Mutational analysis of a nanobody designed against a DUF2442 protein

The target was a bacterial DUF2442 domain-containing protein, possibly a single domain of it. The site combined a strand available for backbone pairing, adjoining helices, and a loop presenting phenylalanine and proline. All structures and binding effects described here were computed and should not be taken as experimental findings.

Target sequence: MPSLVAVSALPSYYLQVSYEDGTTGKVNLSHLVGQGVFSAWQDVSFFNQVKVGEFGELTWGQGIDLCPDALYLQLTGKSPEEVFPGSSLNSHA

Starting nanobody sequence: QVQLQESGGGLVQAGGSLRLSCAASGSTVIGNMVTWYRQAPGKQREWVATMTSDGRTFYASSVEGRFTLSRDNAKNTVYLQMNSLKPEDTAVYYCNLVVDLVSYWGQGTQVTVSS

Numbering is sequential along each chain and follows no antibody scheme. Binder residues are spelled out, while three-letter names denote target residues. The binder's CDR3 loop paired its backbone with target Asp65 and Cys67, while CDR2 and framework tryptophan 47 covered Pro80, Glu81, Phe84 and Pro85. Each variant was made from the current lead, initially the starting design, and only improvements were carried forward.

The first variant combined threonine 52 to alanine, aspartate 100 to serine and leucine 101 to isoleucine. The threonine had touched Pro80, the aspartate had hydrogen-bonded to His31, and the leucine had rested against Ala70, Leu71 and Gln74. Predicted affinity was far lower than the current lead's. No reliable pose emerged, and the loss could not be assigned to one mutation.

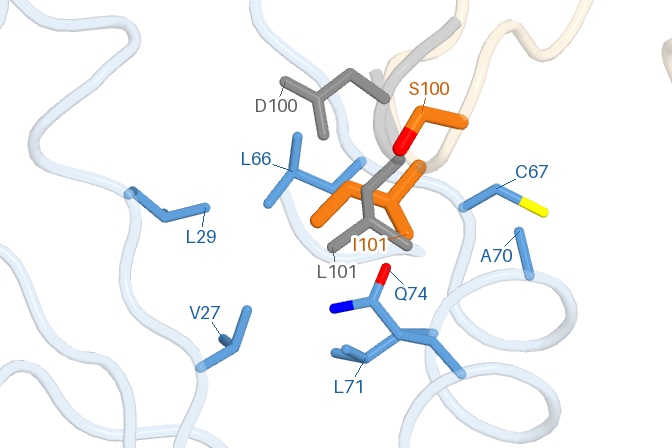
Leucine 101 to isoleucine and aspartate 100 to serine near target Ala70, Leu71 and Gln74, with old side chains gray, new ones orange and target residues blue. In every panel, a dashed line is a polar contact in that particular model; the description keeps to bonds found in a majority of the models.

Serine 103 to methionine changed a CDR3 residue that paired with the Asp65 backbone and hydrogen-bonded to that of Cys67. The model gave a gain in affinity, and the mutation was kept. Methionine preserved the pairing and lay across Asp65, Leu66 and Cys67, suggesting that nonpolar packing was worth more here than the hydroxyl's bond.

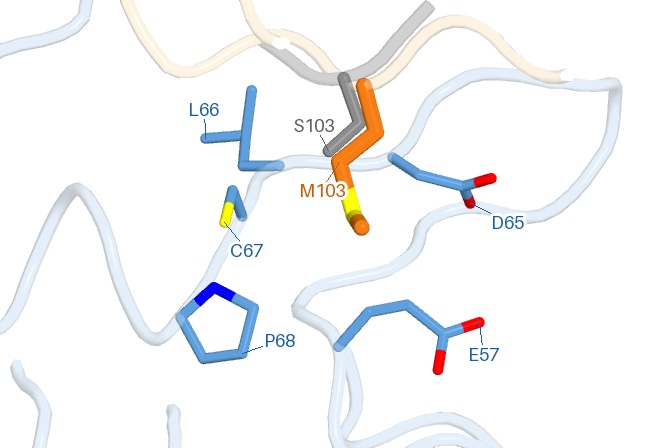
Serine 103 to methionine beside target Asp65, Leu66 and Cys67.

Phenylalanine 58 to lysine replaced a CDR2 ring that contacted Pro80, Glu81 and Phe84. Against the current lead, predicted binding was far weaker. The complex could not be modelled with confidence. Despite the nearby glutamate, a flexible, charged chain probably could not substitute for a ring against proline and phenylalanine.

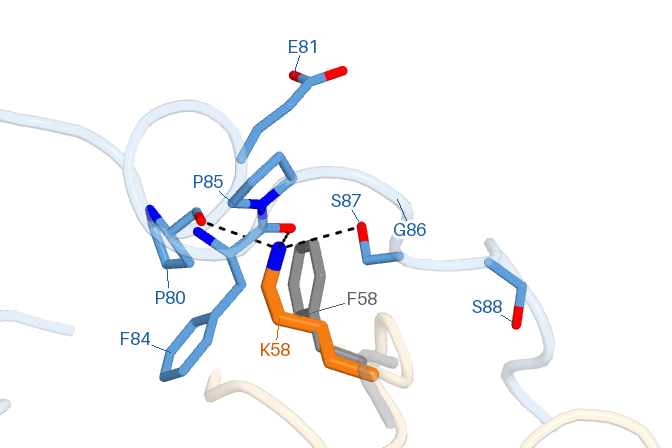
Phenylalanine 58 to lysine near target Pro80, Glu81 and Phe84.

Arginine 56 to glutamine altered a CDR2 residue that touched Pro80 and formed a salt bridge with Glu81. This binder was a stronger predicted hit and became the current lead. Glutamine made only a hydrogen bond to Glu81. Exposed salt bridges often contribute little, and the shorter chain may have been less costly to hold in place.

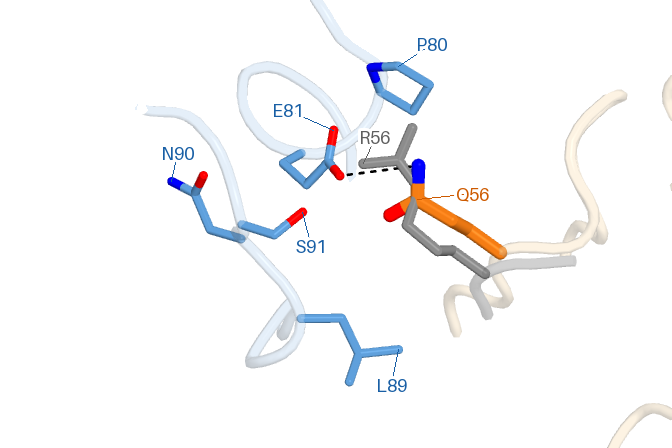
Arginine 56 to glutamine near target Pro80 and Glu81.

Aspartate 100 to asparagine neutralized the CDR3 residue that hydrogen-bonded to His31. The variant was predicted to rank below the current lead as a binder. Asparagine found no stable contact, which suggested that the histidine favored a carboxylate over a similarly sized amide.

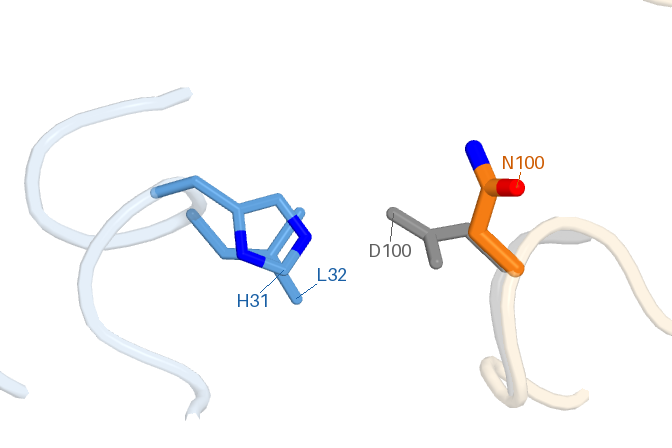
Aspartate 100 to asparagine near target His31 and Leu32.

Methionine 103 to glutamate changed the side chain lying along Asp65, Leu66 and Cys67. Computed affinity was far lower than that of the current lead. No dependable pose was obtained, plausibly because a carboxylate would be partly buried and repelled by Asp65.

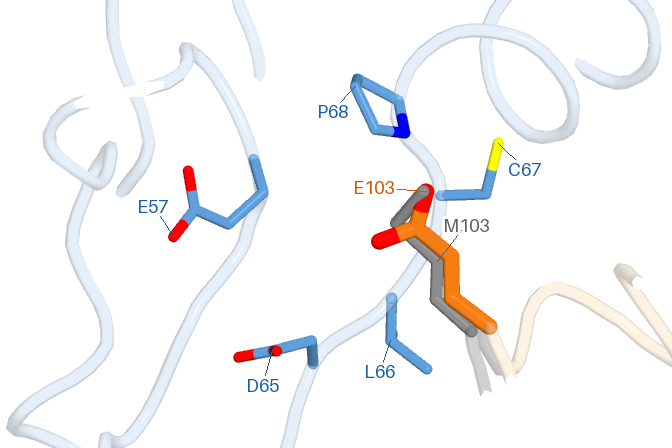
Methionine 103 to glutamate near target Glu57, Asp65 and Cys67.

Leucine 101 to tyrosine enlarged a CDR3 residue that paired with the Cys67 backbone and contacted Ala70 and Leu71. Assessed against the target, the variant showed a predicted loss in affinity. Tyrosine kept those contacts and added packing and a hydrogen bond with Gln74, so the contacts alone did not explain the loss.

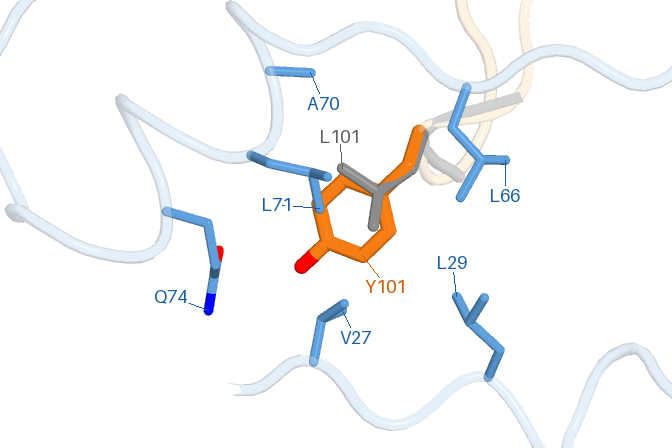
Leucine 101 to tyrosine near target Ala70, Leu71 and Gln74.

Glutamine 56 to tryptophan replaced the amide bonded to Glu81. Modelled binding was weaker than the current lead's. The indole rested instead against Asn90 and His92 near the target's C terminus, apparently a poor exchange for the polar contact.

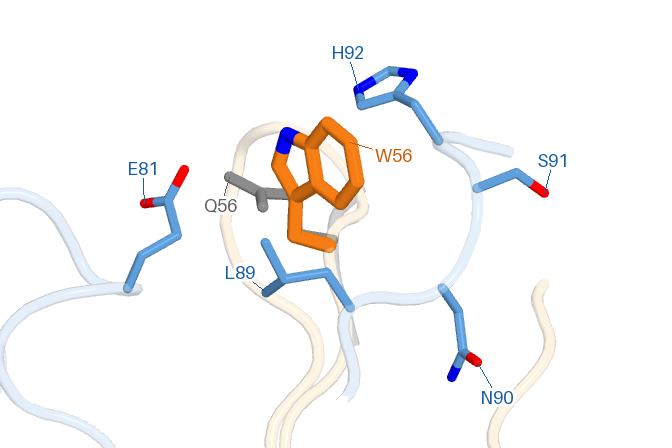
Glutamine 56 to tryptophan near target Glu81, Asn90 and His92.

Leucine 101 to phenylalanine placed a plain ring where leucine met Ala70 and Leu71. This binder was a far weaker predicted hit than the current lead. The backbone pairing and packing survived, and the ring reached Gln74 without hydrogen-bonding to it. A rigid ring may have fitted less well than leucine, with tyrosine's hydroxyl offering partial compensation.

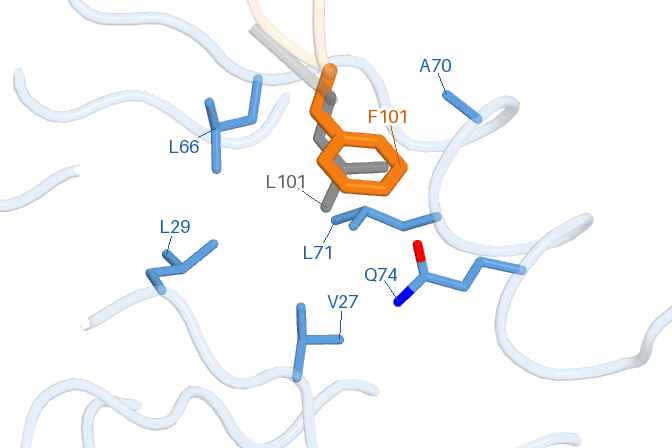
Leucine 101 to phenylalanine near target Ala70, Leu71 and Gln74.

Phenylalanine 58 to asparagine exchanged the ring contacting Pro80, Glu81, Phe84 and, by then, Ser87. The prediction placed this binder far below the current lead. As with lysine, the pose was uncertain, consistent with this patch needing a broad nonpolar partner.

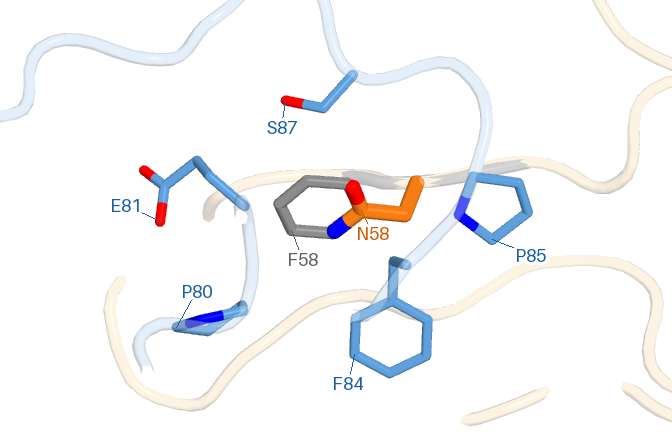
Phenylalanine 58 to asparagine, overlaid on the earlier design's pose, near target Pro80, Glu81 and Phe84.

Another variant combined tyrosine 59 to tryptophan, aspartate 100 to tyrosine and tyrosine 104 to alanine. Tyrosine 59 had grazed Pro85, the aspartate had bonded to His31, and tyrosine 104 had lacked a regular partner. Predicted affinity relative to the current lead was far lower. The tryptophan only brushed Pro85 and Asn90, the new tyrosine skimmed Ala70, and the alanine stayed unengaged, although leucine 101 gained contact with Leu66. Losing the His31 bond may have contributed.

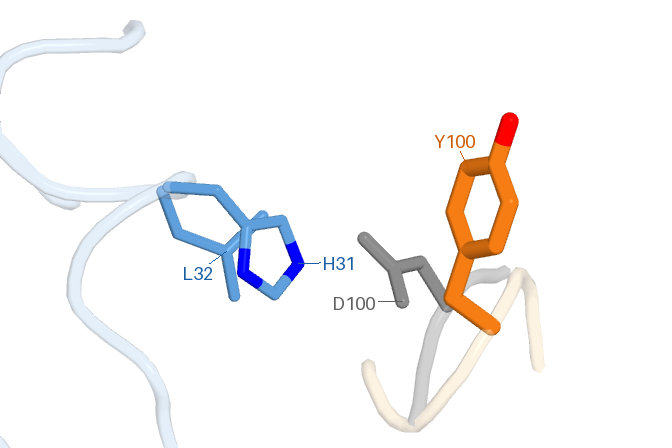
Aspartate 100 to tyrosine near target His31 and Leu32.

The same three residues were next changed by tyrosine 59 to lysine, aspartate 100 to tyrosine and tyrosine 104 to histidine. The computed result was a loss in affinity. Neither lysine nor histidine held a contact, and tyrosine 100 merely grazed Leu32. The His31 bond was again missing, while the smaller loss presumably reflected the different residues at binder positions 59 and 104.

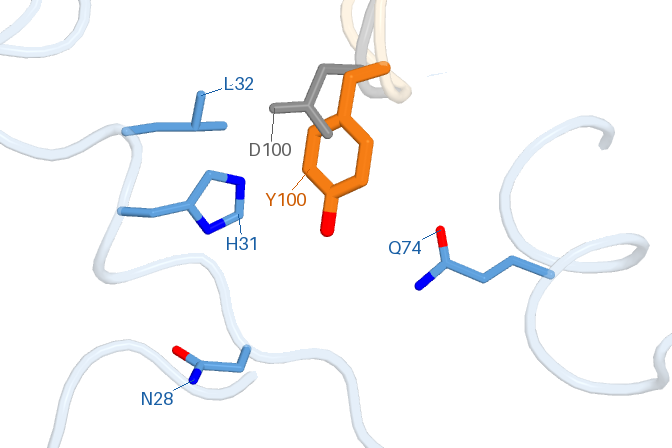
Aspartate 100 to tyrosine near target Asn28, His31, Leu32 and Gln74.

Valine 98 to isoleucine added one carbon to a CDR3 side chain resting on Cys67. Compared with the current lead, expected binding was weaker. Isoleucine touched the same residue, so the contacts offered no explanation, although space may have been limited.

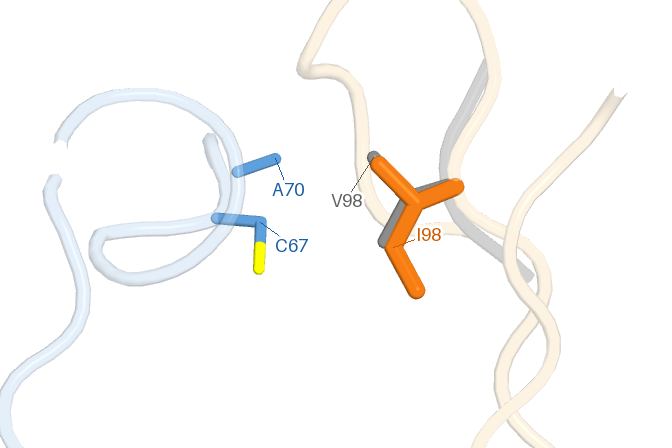
Valine 98 to isoleucine near target Cys67 and Ala70.

Isoleucine 30 to serine, threonine 52 to leucine and valine 99 to isoleucine were made together, one in each CDR. Only the threonine had consistently touched the target, at Pro80. This binder was a stronger predicted hit, and all three mutations were retained. Leucine reached both Pro80 and Phe84, while the other two remained unengaged. In the framework, tyrosine 37 gained contact with Leu89, and tryptophan 47 with Gly86 and Ser87. Leucine's larger nonpolar surface was a plausible cause, but no variant isolated it.

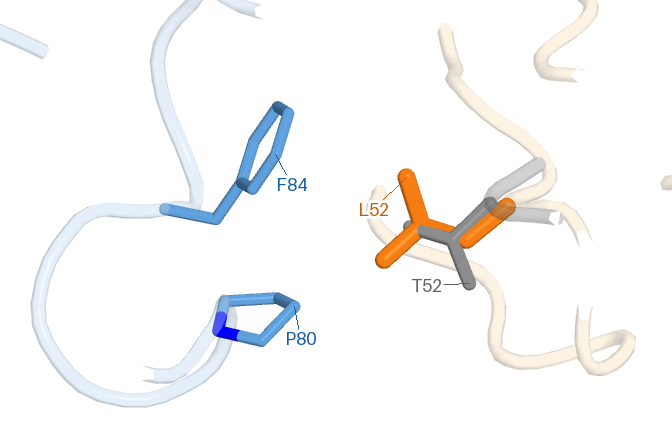
Threonine 52 to leucine near target Pro80 and Phe84.

Aspartate 100 to glycine removed the side chain that leaned on and bonded to His31. The binder was expected to rank below the current lead. Glycine only brushed Ala70, and phenylalanine 58 lost contact with Glu81. A new hydrogen bond from tryptophan 105 to Asp65 apparently did not make up for the missing interactions.

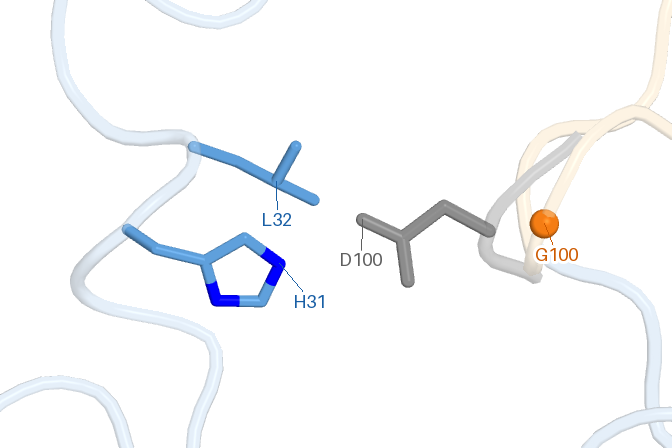
Aspartate 100 to glycine near target His31 and Leu32.

A further variant carried leucine 52 to tyrosine, leucine 101 to tyrosine and valine 102 to serine. These residues had respectively contacted Pro80 and Phe84, Ala70 and Leu71, and Phe38 and Leu66. Modelled affinity was far lower than the current lead's. Tyrosine 52 traded Phe84 for Leu73, serine lost Leu66, and the recently gained framework contacts disappeared. Tyrosine 101 spread onto Leu29, Leu66 and Gln74, and glutamine 56 bonded to Glu81. Poorer nonpolar fit probably outweighed these additions, though the individual effects could not be separated.

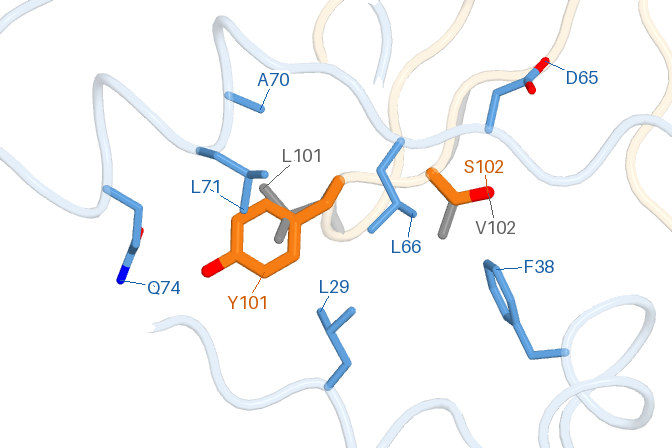
Leucine 101 to tyrosine and valine 102 to serine near target Phe38, Leu66, Ala70 and Leu71.

Methionine 103 to serine restored the starting residue where methionine now touched Asp65, Leu66, Cys67 and Leu89. The model returned a loss in affinity. Serine kept its hold on Asp65 and recovered the bond to the Cys67 backbone, but gave up the other packing. The newer framework contacts also vanished, while phenylalanine 58 reached Ser87 and leucine 101 reached Gln74. The result again pointed to the value of methionine's nonpolar reach.

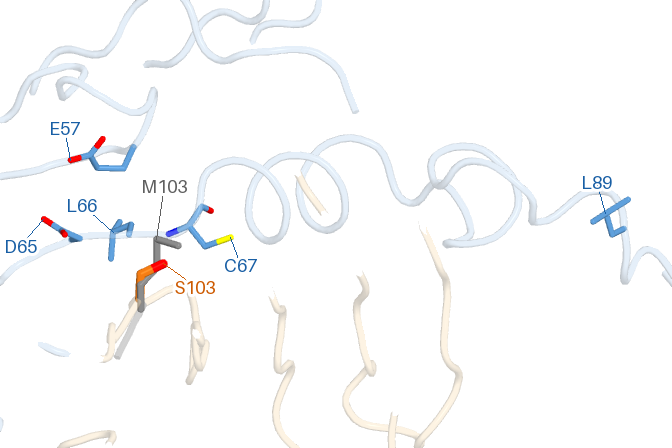
Methionine 103 to serine near target Asp65, Leu66, Cys67 and Leu89.

Glycine 55 to lysine added a side chain at a CDR2 position with no persistent target contact. Against the current lead, predicted binding was stronger, and the mutation was kept. Lysine made no lasting contact either, but glutamine 56 regained its hydrogen bond to Glu81, which had lapsed in the preceding lead. The effect may have been indirect, through loop shape or overall charge.

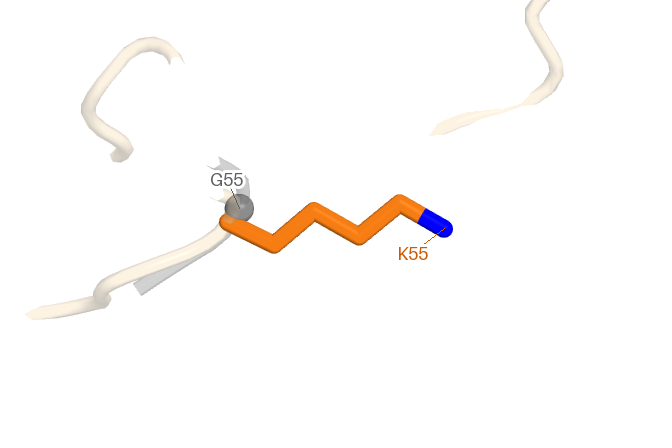
Glycine 55 to lysine, with no target residue close enough to be drawn.

This last variant was the best overall, with far stronger predicted binding than the start and a confidently modelled interface. It differed by serine 30, leucine 52, lysine 55, glutamine 56, isoleucine 99 and methionine 103.

Final nanobody sequence: QVQLQESGGGLVQAGGSLRLSCAASGSTVSGNMVTWYRQAPGKQREWVATMLSDKQTFYASSVEGRFTLSRDNAKNTVYLQMNSLKPEDTAVYYCNLVIDLVMYWGQGTQVTVSS

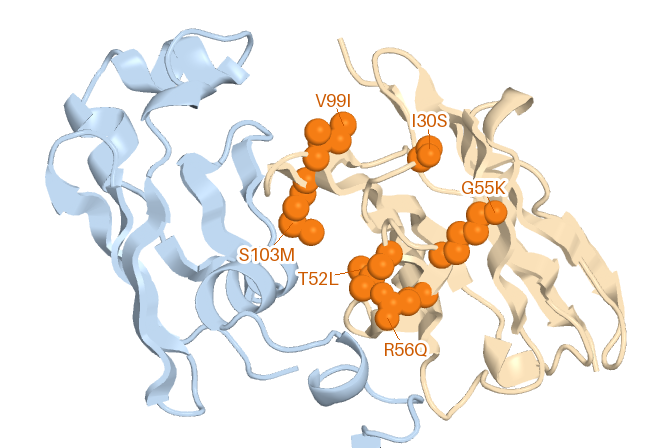
The final complex, with the target pale blue, the binder pale orange and side chains that differ from the start as orange spheres.

The predictions favored a CDR3 that paired its backbone with target Asp65 and Cys67 and surrounded that pairing with nonaromatic, nonpolar side chains: valine 98 on Cys67, leucine 101 on Ala70 and Leu71, valine 102 on Phe38 and Leu66, and methionine 103 along the strand. At the patch formed by Pro80, Phe84 and Pro85, they favored phenylalanine 58, accompanied by leucine 52, threonine 50 and tryptophan 47. The last two, like arginine 45 on Phe55, were never varied. The preferred polar partners were aspartate 100 for His31 and glutamine 56 for Glu81, with lysine preferred to glycine at binder position 55. On the binder, the predictions argued against lysine or asparagine at 58, glutamate or serine at 103, aromatic rings at 101, isoleucine at 98, tryptophan at 56 and removal of the carboxylate at 100.